The site on the translation repressor RelE, from Pseudomonadota, posed a problem of mixed chemistry. Aromatic and aliphatic side chains lay among acids and bases, spread over helices and an N-terminal strand, so a binder covering the nonpolar surface also had to accommodate the charges beside it. The binder was a nanobody of 119 residues. All structures and outcomes described here were computed, and none was measured.

Target sequence: MWRVVFDKKAEKQFNGLDAQVKKRIAKFIDERLIPSSDPRDLGKPLVGKSFGNHIRFRIGDYRLICDIQDQEITILVLRIGHRREIYRG

Starting nanobody: QLQLQESGPGLVKPSETLSLTCTVSGGSSLKEFFALGWIRQPPGKGLEWIGHIFFLGVTSYEPSLENRVTISVDTSKNQFSLKLSSVTAADTAVYYCARVLGRRRIDHRGQGTLVTVSS

Modelled complex:
């Protein structure tokens, strides 16, 4: 089973979401990410050399950007945002 | 090391509210996603999930108990609590607080506390 850990920025972004969005994201993490054998199967890799093991997950109109740390069996949540905003920059 | 300890009255009268507190000490990272929950084991029966509260306040309860159960967190005291209203003899059980991950899997569990519902 995977540990899921929030970066400080991602925690702040999660706290700013409305209650139903929080519930959907928490359910995805609990039911899909944590028990997965390979979380990469649930998302799409980000393109580019600087992104390493970064994977994007889709939950409705929202996206999680995560770093998959195989050695630590840990998924680090780096960013959470609406699809229109998370592609900015 | 994460440690969980249940406390509360061992005897509750029928129709009253069962109230338990779990004190959380030691540690996982505050930023780690997990749930804190309650399970119980009635005499001679298996474990029953009651409910849990996810990171940052999202709750999930067993549907048959949903209208009688409340789980809450007091971060200032590192405690979370169970309140189960309108108890009957069927609510007699050993109650455990737990850290819960992925589809109600128990990662850590307290020692348990027996609560008897009796006149």
């Amino acid at each position: 089973m995977w540990r899921v850990v929030f970066d400080k920025k991602a925690e702040k972004q999660f706290n700013g979401l409305d209650a139903q969005v929080k519930k959907r994201i928490a359910k995805f993490i609990d039911e899909r990410l944590i028990p997965s054998s390979d979380p990469r199967d649930l998302g799409k890799p980000l393109v580019g050399k600087s992104f390493g093991n970064h994977i994007r997950f889709r939950i409705g109109d929202y996206r999680l950007i995560c770093d998959i740390q195989d050695q630590e069996i840990t998924i680090l949540v780096l960013r959470i945002g609406h699809r229109r905003e998370i592609y900015r920059g | 090391q994460l440690q969980l300890q249940e406390s509360g009255p061992g005897l509750v009268k029928p129709s009253e509210t069962l109230s338990l507190t779990c004190t959380v000490s030691g540690g996982s990272s505050l930023k780690e996603f997990f749930a804190l929950g309650w399970i119980r084991q009635p005499p001679g029966k298996g474990l029953e999930w009651i409910g849990h509260i996810f990171f940052l306040g999202v709750t999930s309860y067993e549907p048959s108990l949903e209208n009688r159960v409340t789980i809450s967190v007091d971060t200032s005291k590192n405690q979370f609590s169970l309140k189960l209203s309108s108890v009957t003899a069927a609510d007699t059980a050993v109650y455990y607080c737990a850290r819960v991950l992925g589809r109600r899997r128990i990662d850590h569990r307290g020692q348990g506390t027996l609560v008897t519902v009796s006149s």

Numbering ran sequentially along each chain, without an antibody scheme, and residues belong to the nanobody unless assigned to the target. In the starting model, CDR1 paired with the strand through backbone hydrogen bonds from K31 and F33 to target F6 and V4. CDR2 lay against the helices, and CDR3 reached target M1, D30 and I34. Each design was made from the best design so far.

The first design, E32I+F54D+L101Y+R105W, replaced a glutamate salt-bridged to target R3 and residues resting on target D30, I34 and M1, respectively. The predicted outcome was a loss of affinity. No reliable pose emerged; removing an ion pair and placing an acid near target D30 were both plausible causes.

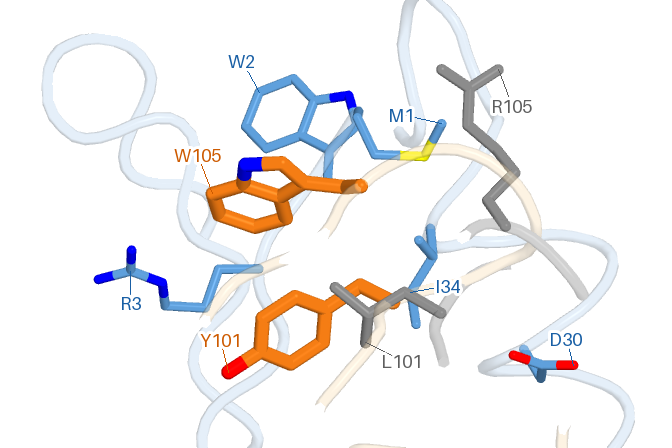
L101Y and R105W near target M1, R3, D30 and I34, with old side chains in gray, new ones in orange and target residues in blue. In every panel, a dashed line is a polar contact in that particular model; some don't hold up in repeat predictions, and the text doesn't count them.

In L30I+F55Y, the old leucine had no lasting contact, while the phenylalanine lay against target F6. In the modelled complex, this variant enhanced affinity, and it was carried forward. I30 remained off the interface, but Y55 hydrogen-bonded to target E11. A hydroxyl suits a carboxylate partner, and this may have outweighed the loss of the K31 backbone bond and of F33 contacts with target D30 and I34.

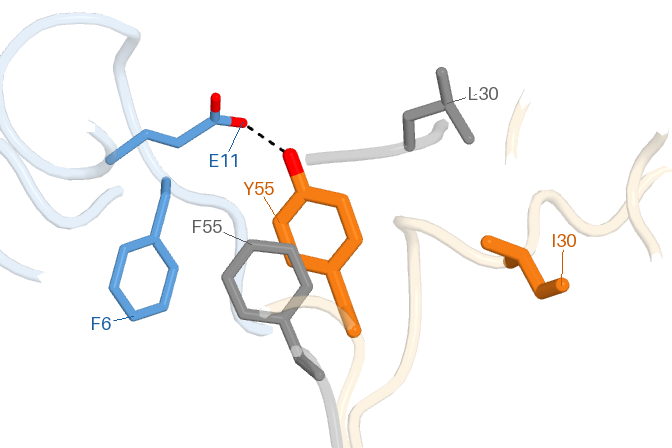
F55Y and L30I, shown with target F6 and E11.

F34Y+Y55N altered a phenylalanine without a stable partner and the tyrosine bonded to target E11. The computed change in binding was a decrease. Neither new residue engaged the target, and L56 lost touch with target E11, although the earlier K31 and F33 contacts returned. Asparagine was probably too short to stand in for tyrosine.

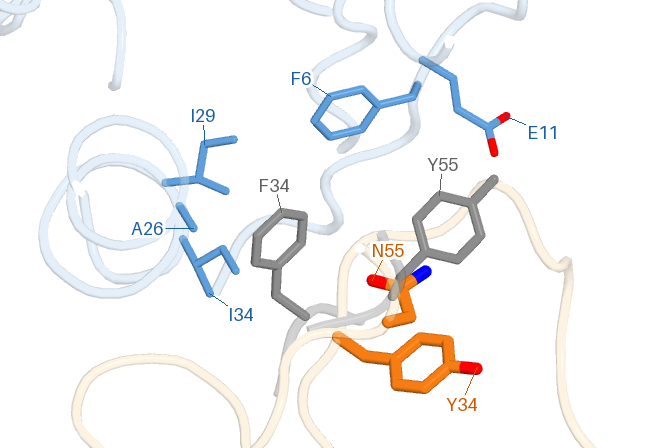
Y55N and F34Y with target F6, E11, A26, I29 and I34.

A35Q+F54Y replaced an alanine lacking regular contact and a ring lying on target A26 and D30. The model suggested that the pair hindered recognition. Q35 hydrogen-bonded to target D30 and Y54 retained the ring's contacts, so the interface offered no clear explanation.

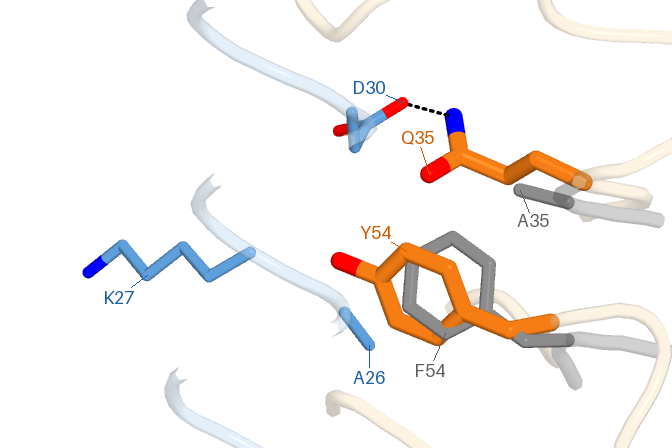
F54Y and A35Q beside target A26, K27 and D30.

F34Y+F54Y+Y55R+V58E changed the unengaged F34, the rings on target A26, D30 and E11, and a valine against target F14, K22 and K23. It was predicted to fall far behind the best design so far. The nanobody could not be placed reliably. Although the new charges looked complementary to their neighbours, they may have been poor substitutes for close packing.

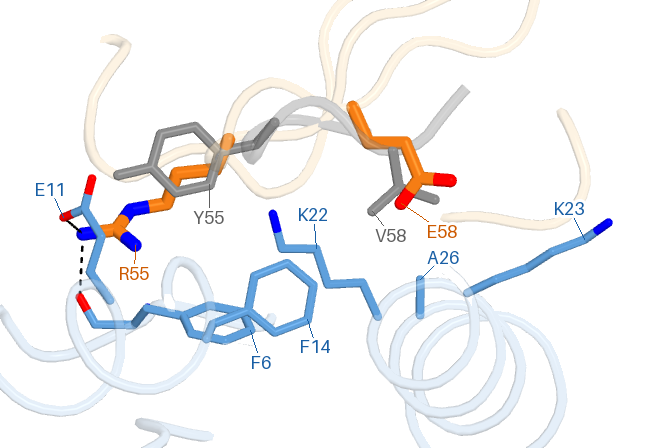
V58E and Y55R with target F6, E11, F14, K22 and K23.

F54E+Y55H exchanged the ring over target A26 and D30 and the partner of target E11. This was expected to hurt binding severely. No dependable pose was found, but glutamate could have repelled target D30, and histidine lacked the reach of tyrosine.

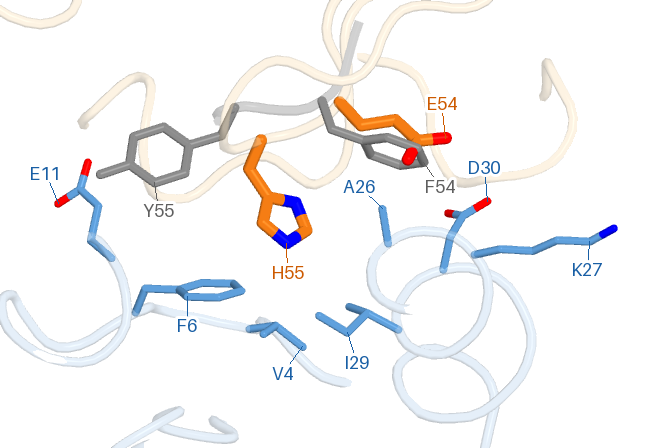
F54E and Y55H near target F6, E11, A26 and D30.

F34Y+L56V+V100E+G102N involved all three loops. F34 had no steady partner, L56 nestled against target F6, E11 and F14, V100 grazed target D30, and the G102 backbone bonded to that same aspartate. The prediction was a large loss of affinity. The pose was uncertain, leaving a shortened hydrophobic side chain, an acid near target D30 and reduced backbone freedom as possible causes.

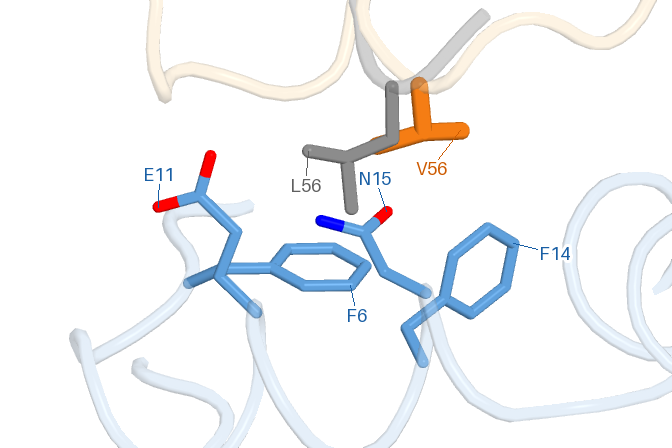
L56V among target F6, E11, F14 and N15.

In F54Y+S60D+L101V+R103G, the old phenylalanine covered target A26 and D30, the serine was unpartnered, the leucine met target M1 and the arginine brushed target E31. The variant was modelled as affinity-enhancing and became the best design so far. D60 formed salt bridges with target K23 and K27, Y54 extended to target K27, V101 stayed on target M1, and the G103 backbone bonded to target D30. Nearby, F34 gained contacts with target D30 and I34, Y55 shifted onto target F6, and E32 stopped packing against target R3. Charge pairing and a more pliable CDR3 may both have contributed.

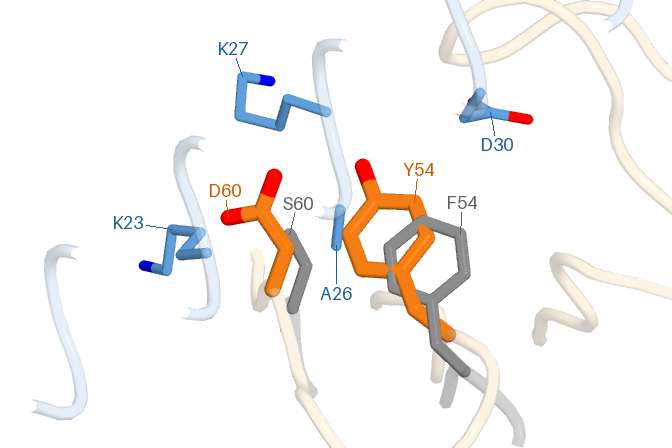
F54Y and S60D with target K23, A26, K27 and D30.

Y55H+L56I+G102V+D107L replaced the tyrosine on target F6, the leucine on target F6, E11 and F14, the glycine bonded to target D30, and an aspartate skimming target M1. Computed binding decreased sharply. H55 disengaged, I56 kept only target F14, and V102 traded the backbone bond for contact with target P35, while L107 remained peripheral. Side-chain shape at position 56 may therefore have mattered as well as hydrophobicity.

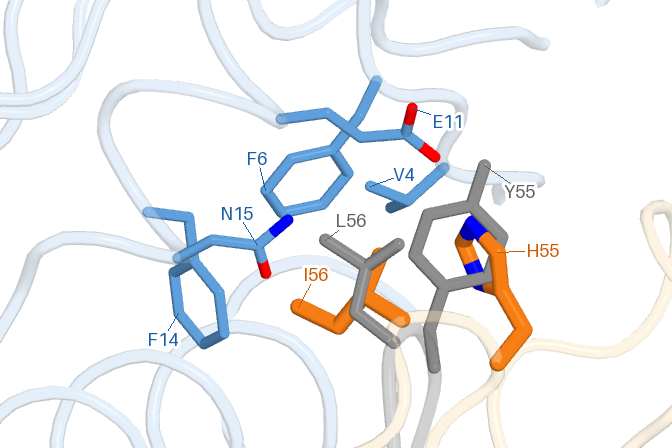
L56I and Y55H with target F6, E11, F14 and N15.

Y55L+T59E removed the ring on target F6 and a threonine at the fringe of target K23. The model indicated poorer recognition. L55 found no stable contact and E59 formed no salt bridge, so the lost aromatic packing apparently went uncompensated.

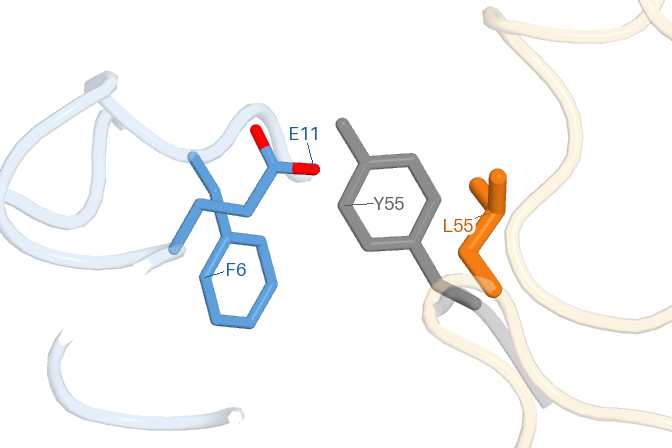
Y55L beside target F6 and E11.

Y54D+L56E put acids where tyrosine had met target A26, K27 and D30 and leucine had met target F6, E11 and F14. It was expected to trail the best design so far by a wide margin. No trustworthy pose resulted. Each carboxylate would have faced an acidic neighbour and nonpolar surface, probably incurring both repulsion and the cost of shedding water.

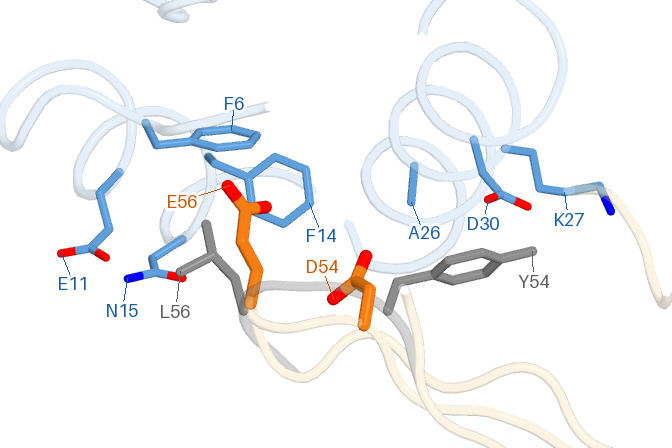
L56E and Y54D laid onto the earlier design's pose, with target F6, E11, F14, A26 and D30.

A35Q+L36W enlarged an alanine that only just reached target D30 and a leucine with no consistent contact. It was predicted to help binding greatly, and both replacements were kept. Q35 hydrogen-bonded to target D30, and the salt bridge from E32 to target R3 and the backbone bond from F33 to target V4 re-formed, while F34 left target A26, I29 and D30. W36 made no steady contact but may have reshaped CDR1 indirectly. Because A35Q had made the same bond in an unfavorable design, any benefit from it seemed to depend on W36 or the other intervening replacements.

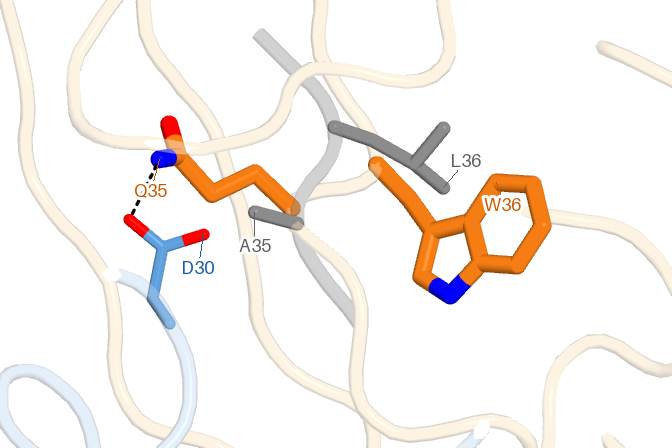
A35Q and L36W, shown with target D30.

E32D+G103R shortened the acid paired with target R3 and replaced a glycine whose backbone bonded to target D30. The predicted outcome was essentially unchanged affinity, and the pair was not adopted. D32 preserved the salt bridge. R103 lost the backbone bond, but a new hydrogen bond from Y54 to target D30 may have compensated.

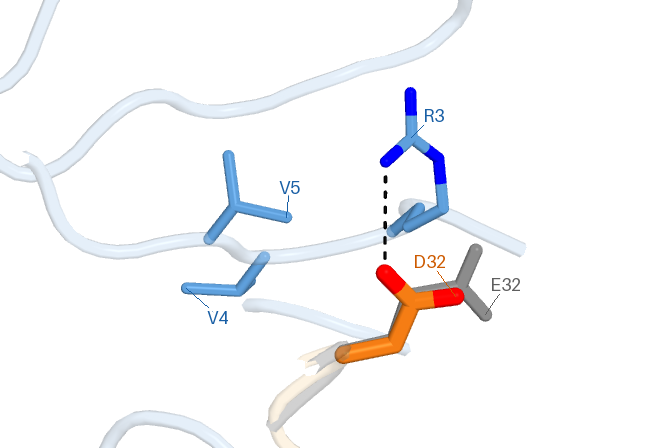
E32D alongside target R3, V4 and V5.

I30L+Y55F reverted an isoleucine off the interface and the tyrosine once again bonded to target E11. In the modelled complex, the reversion reduced affinity. L30 stayed unengaged, and F55 touched target E11 without a hydrogen bond, which supported a role for the hydroxyl.

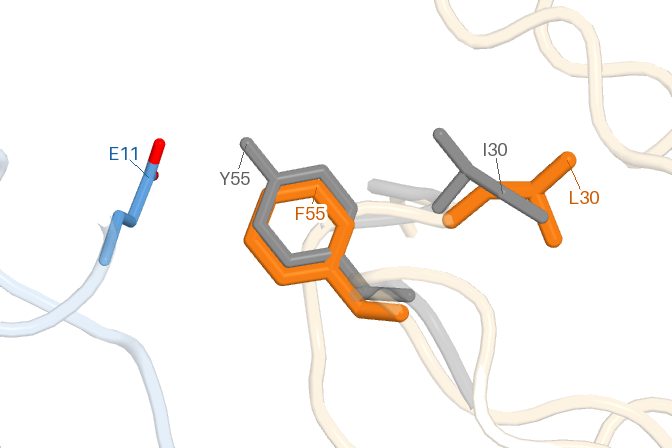
Y55F and I30L, shown with target E11.

In F33M+R99V, the old phenylalanine sat among target V4, F6, A26 and I29 with its backbone bonded to the strand, whereas the arginine scarcely reached target M1. Computed binding fell steeply. Neither new residue held a contact, F34 left target M1, and G103 lost its bond to target D30. Flexible methionine probably could not seat the loop as the rigid ring had.

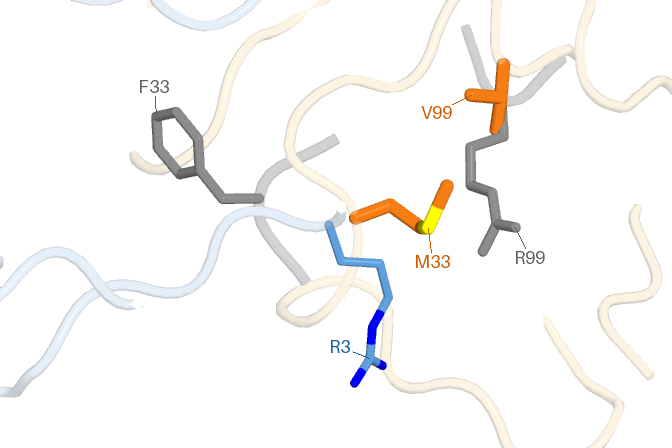
F33M and R99V near target R3, with the old binder laid onto the new pose.

F33I+Q35R+G102E+R105Y replaced that same ring, two hydrogen-bond partners of target D30, and an arginine in marginal contact with target M1. The model suggested badly impaired recognition. With no credible pose, the cause remained open, although both the nonpolar anchor and the bonding around target D30 were likely disturbed.

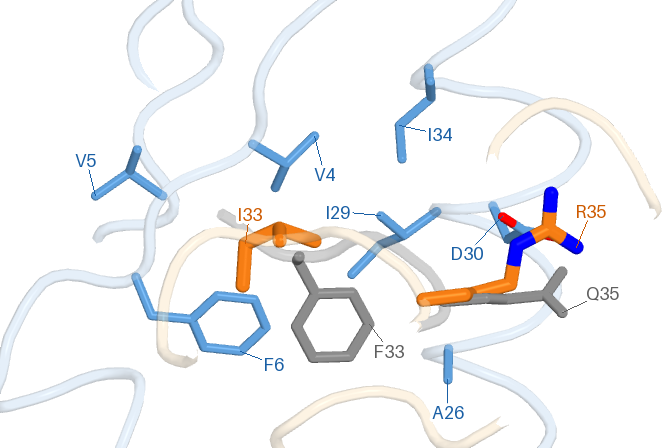
F33I and Q35R with target V4, F6, A26, I29 and D30.

The best design overall was L30I+A35Q+L36W+F54Y+F55Y+S60D+L101V+R103G. It had a confidently modelled interface and was predicted to bind far better than the starting nanobody.

Final sequence: QLQLQESGPGLVKPSETLSLTCTVSGGSSIKEFFQWGWIRQPPGKGLEWIGHIYYLGVTDYEPSLENRVTISVDTSKNQFSLKLSSVTAADTAVYYCARVVGGRRIDHRGQGTLVTVSS

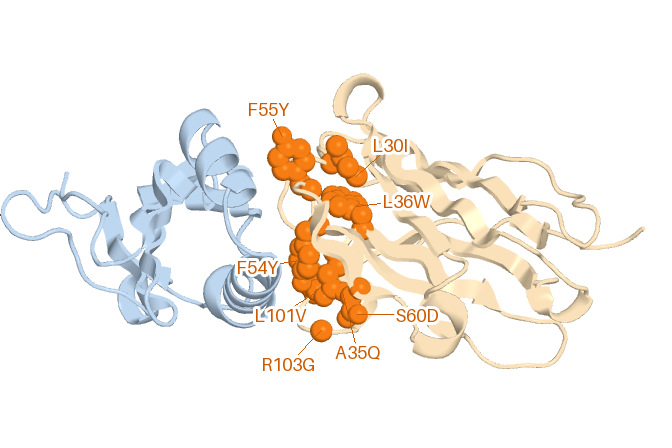
The final complex, with the target in pale blue, the binder in pale orange and side chains differing from the start as orange spheres.

Taken together, the predictions favored a nonpolar centre with matched polar partners around it, although no replacement was tested alone. The centre called for an aromatic ring at position 33 against target V4, F6, A26 and I29, leucine at 56 against target F6 and F14, a small hydrophobe at 58 and an uncharged ring at 54. Around it, the models favored tyrosine at 55 for target E11, an acid of either length at 32 for target R3, and neutral donors for target D30, supplied by Q35 (in company with W36) and the backbones of G102 and the more replaceable G103. An acid at 60 suited the target's lysines, though its salt bridges did not persist in the final model. The predictions disfavored designs that placed acids at 54 or 56, removed the ring at 33, or gave up tyrosine at 55, leucine at 56 or glycine at 102.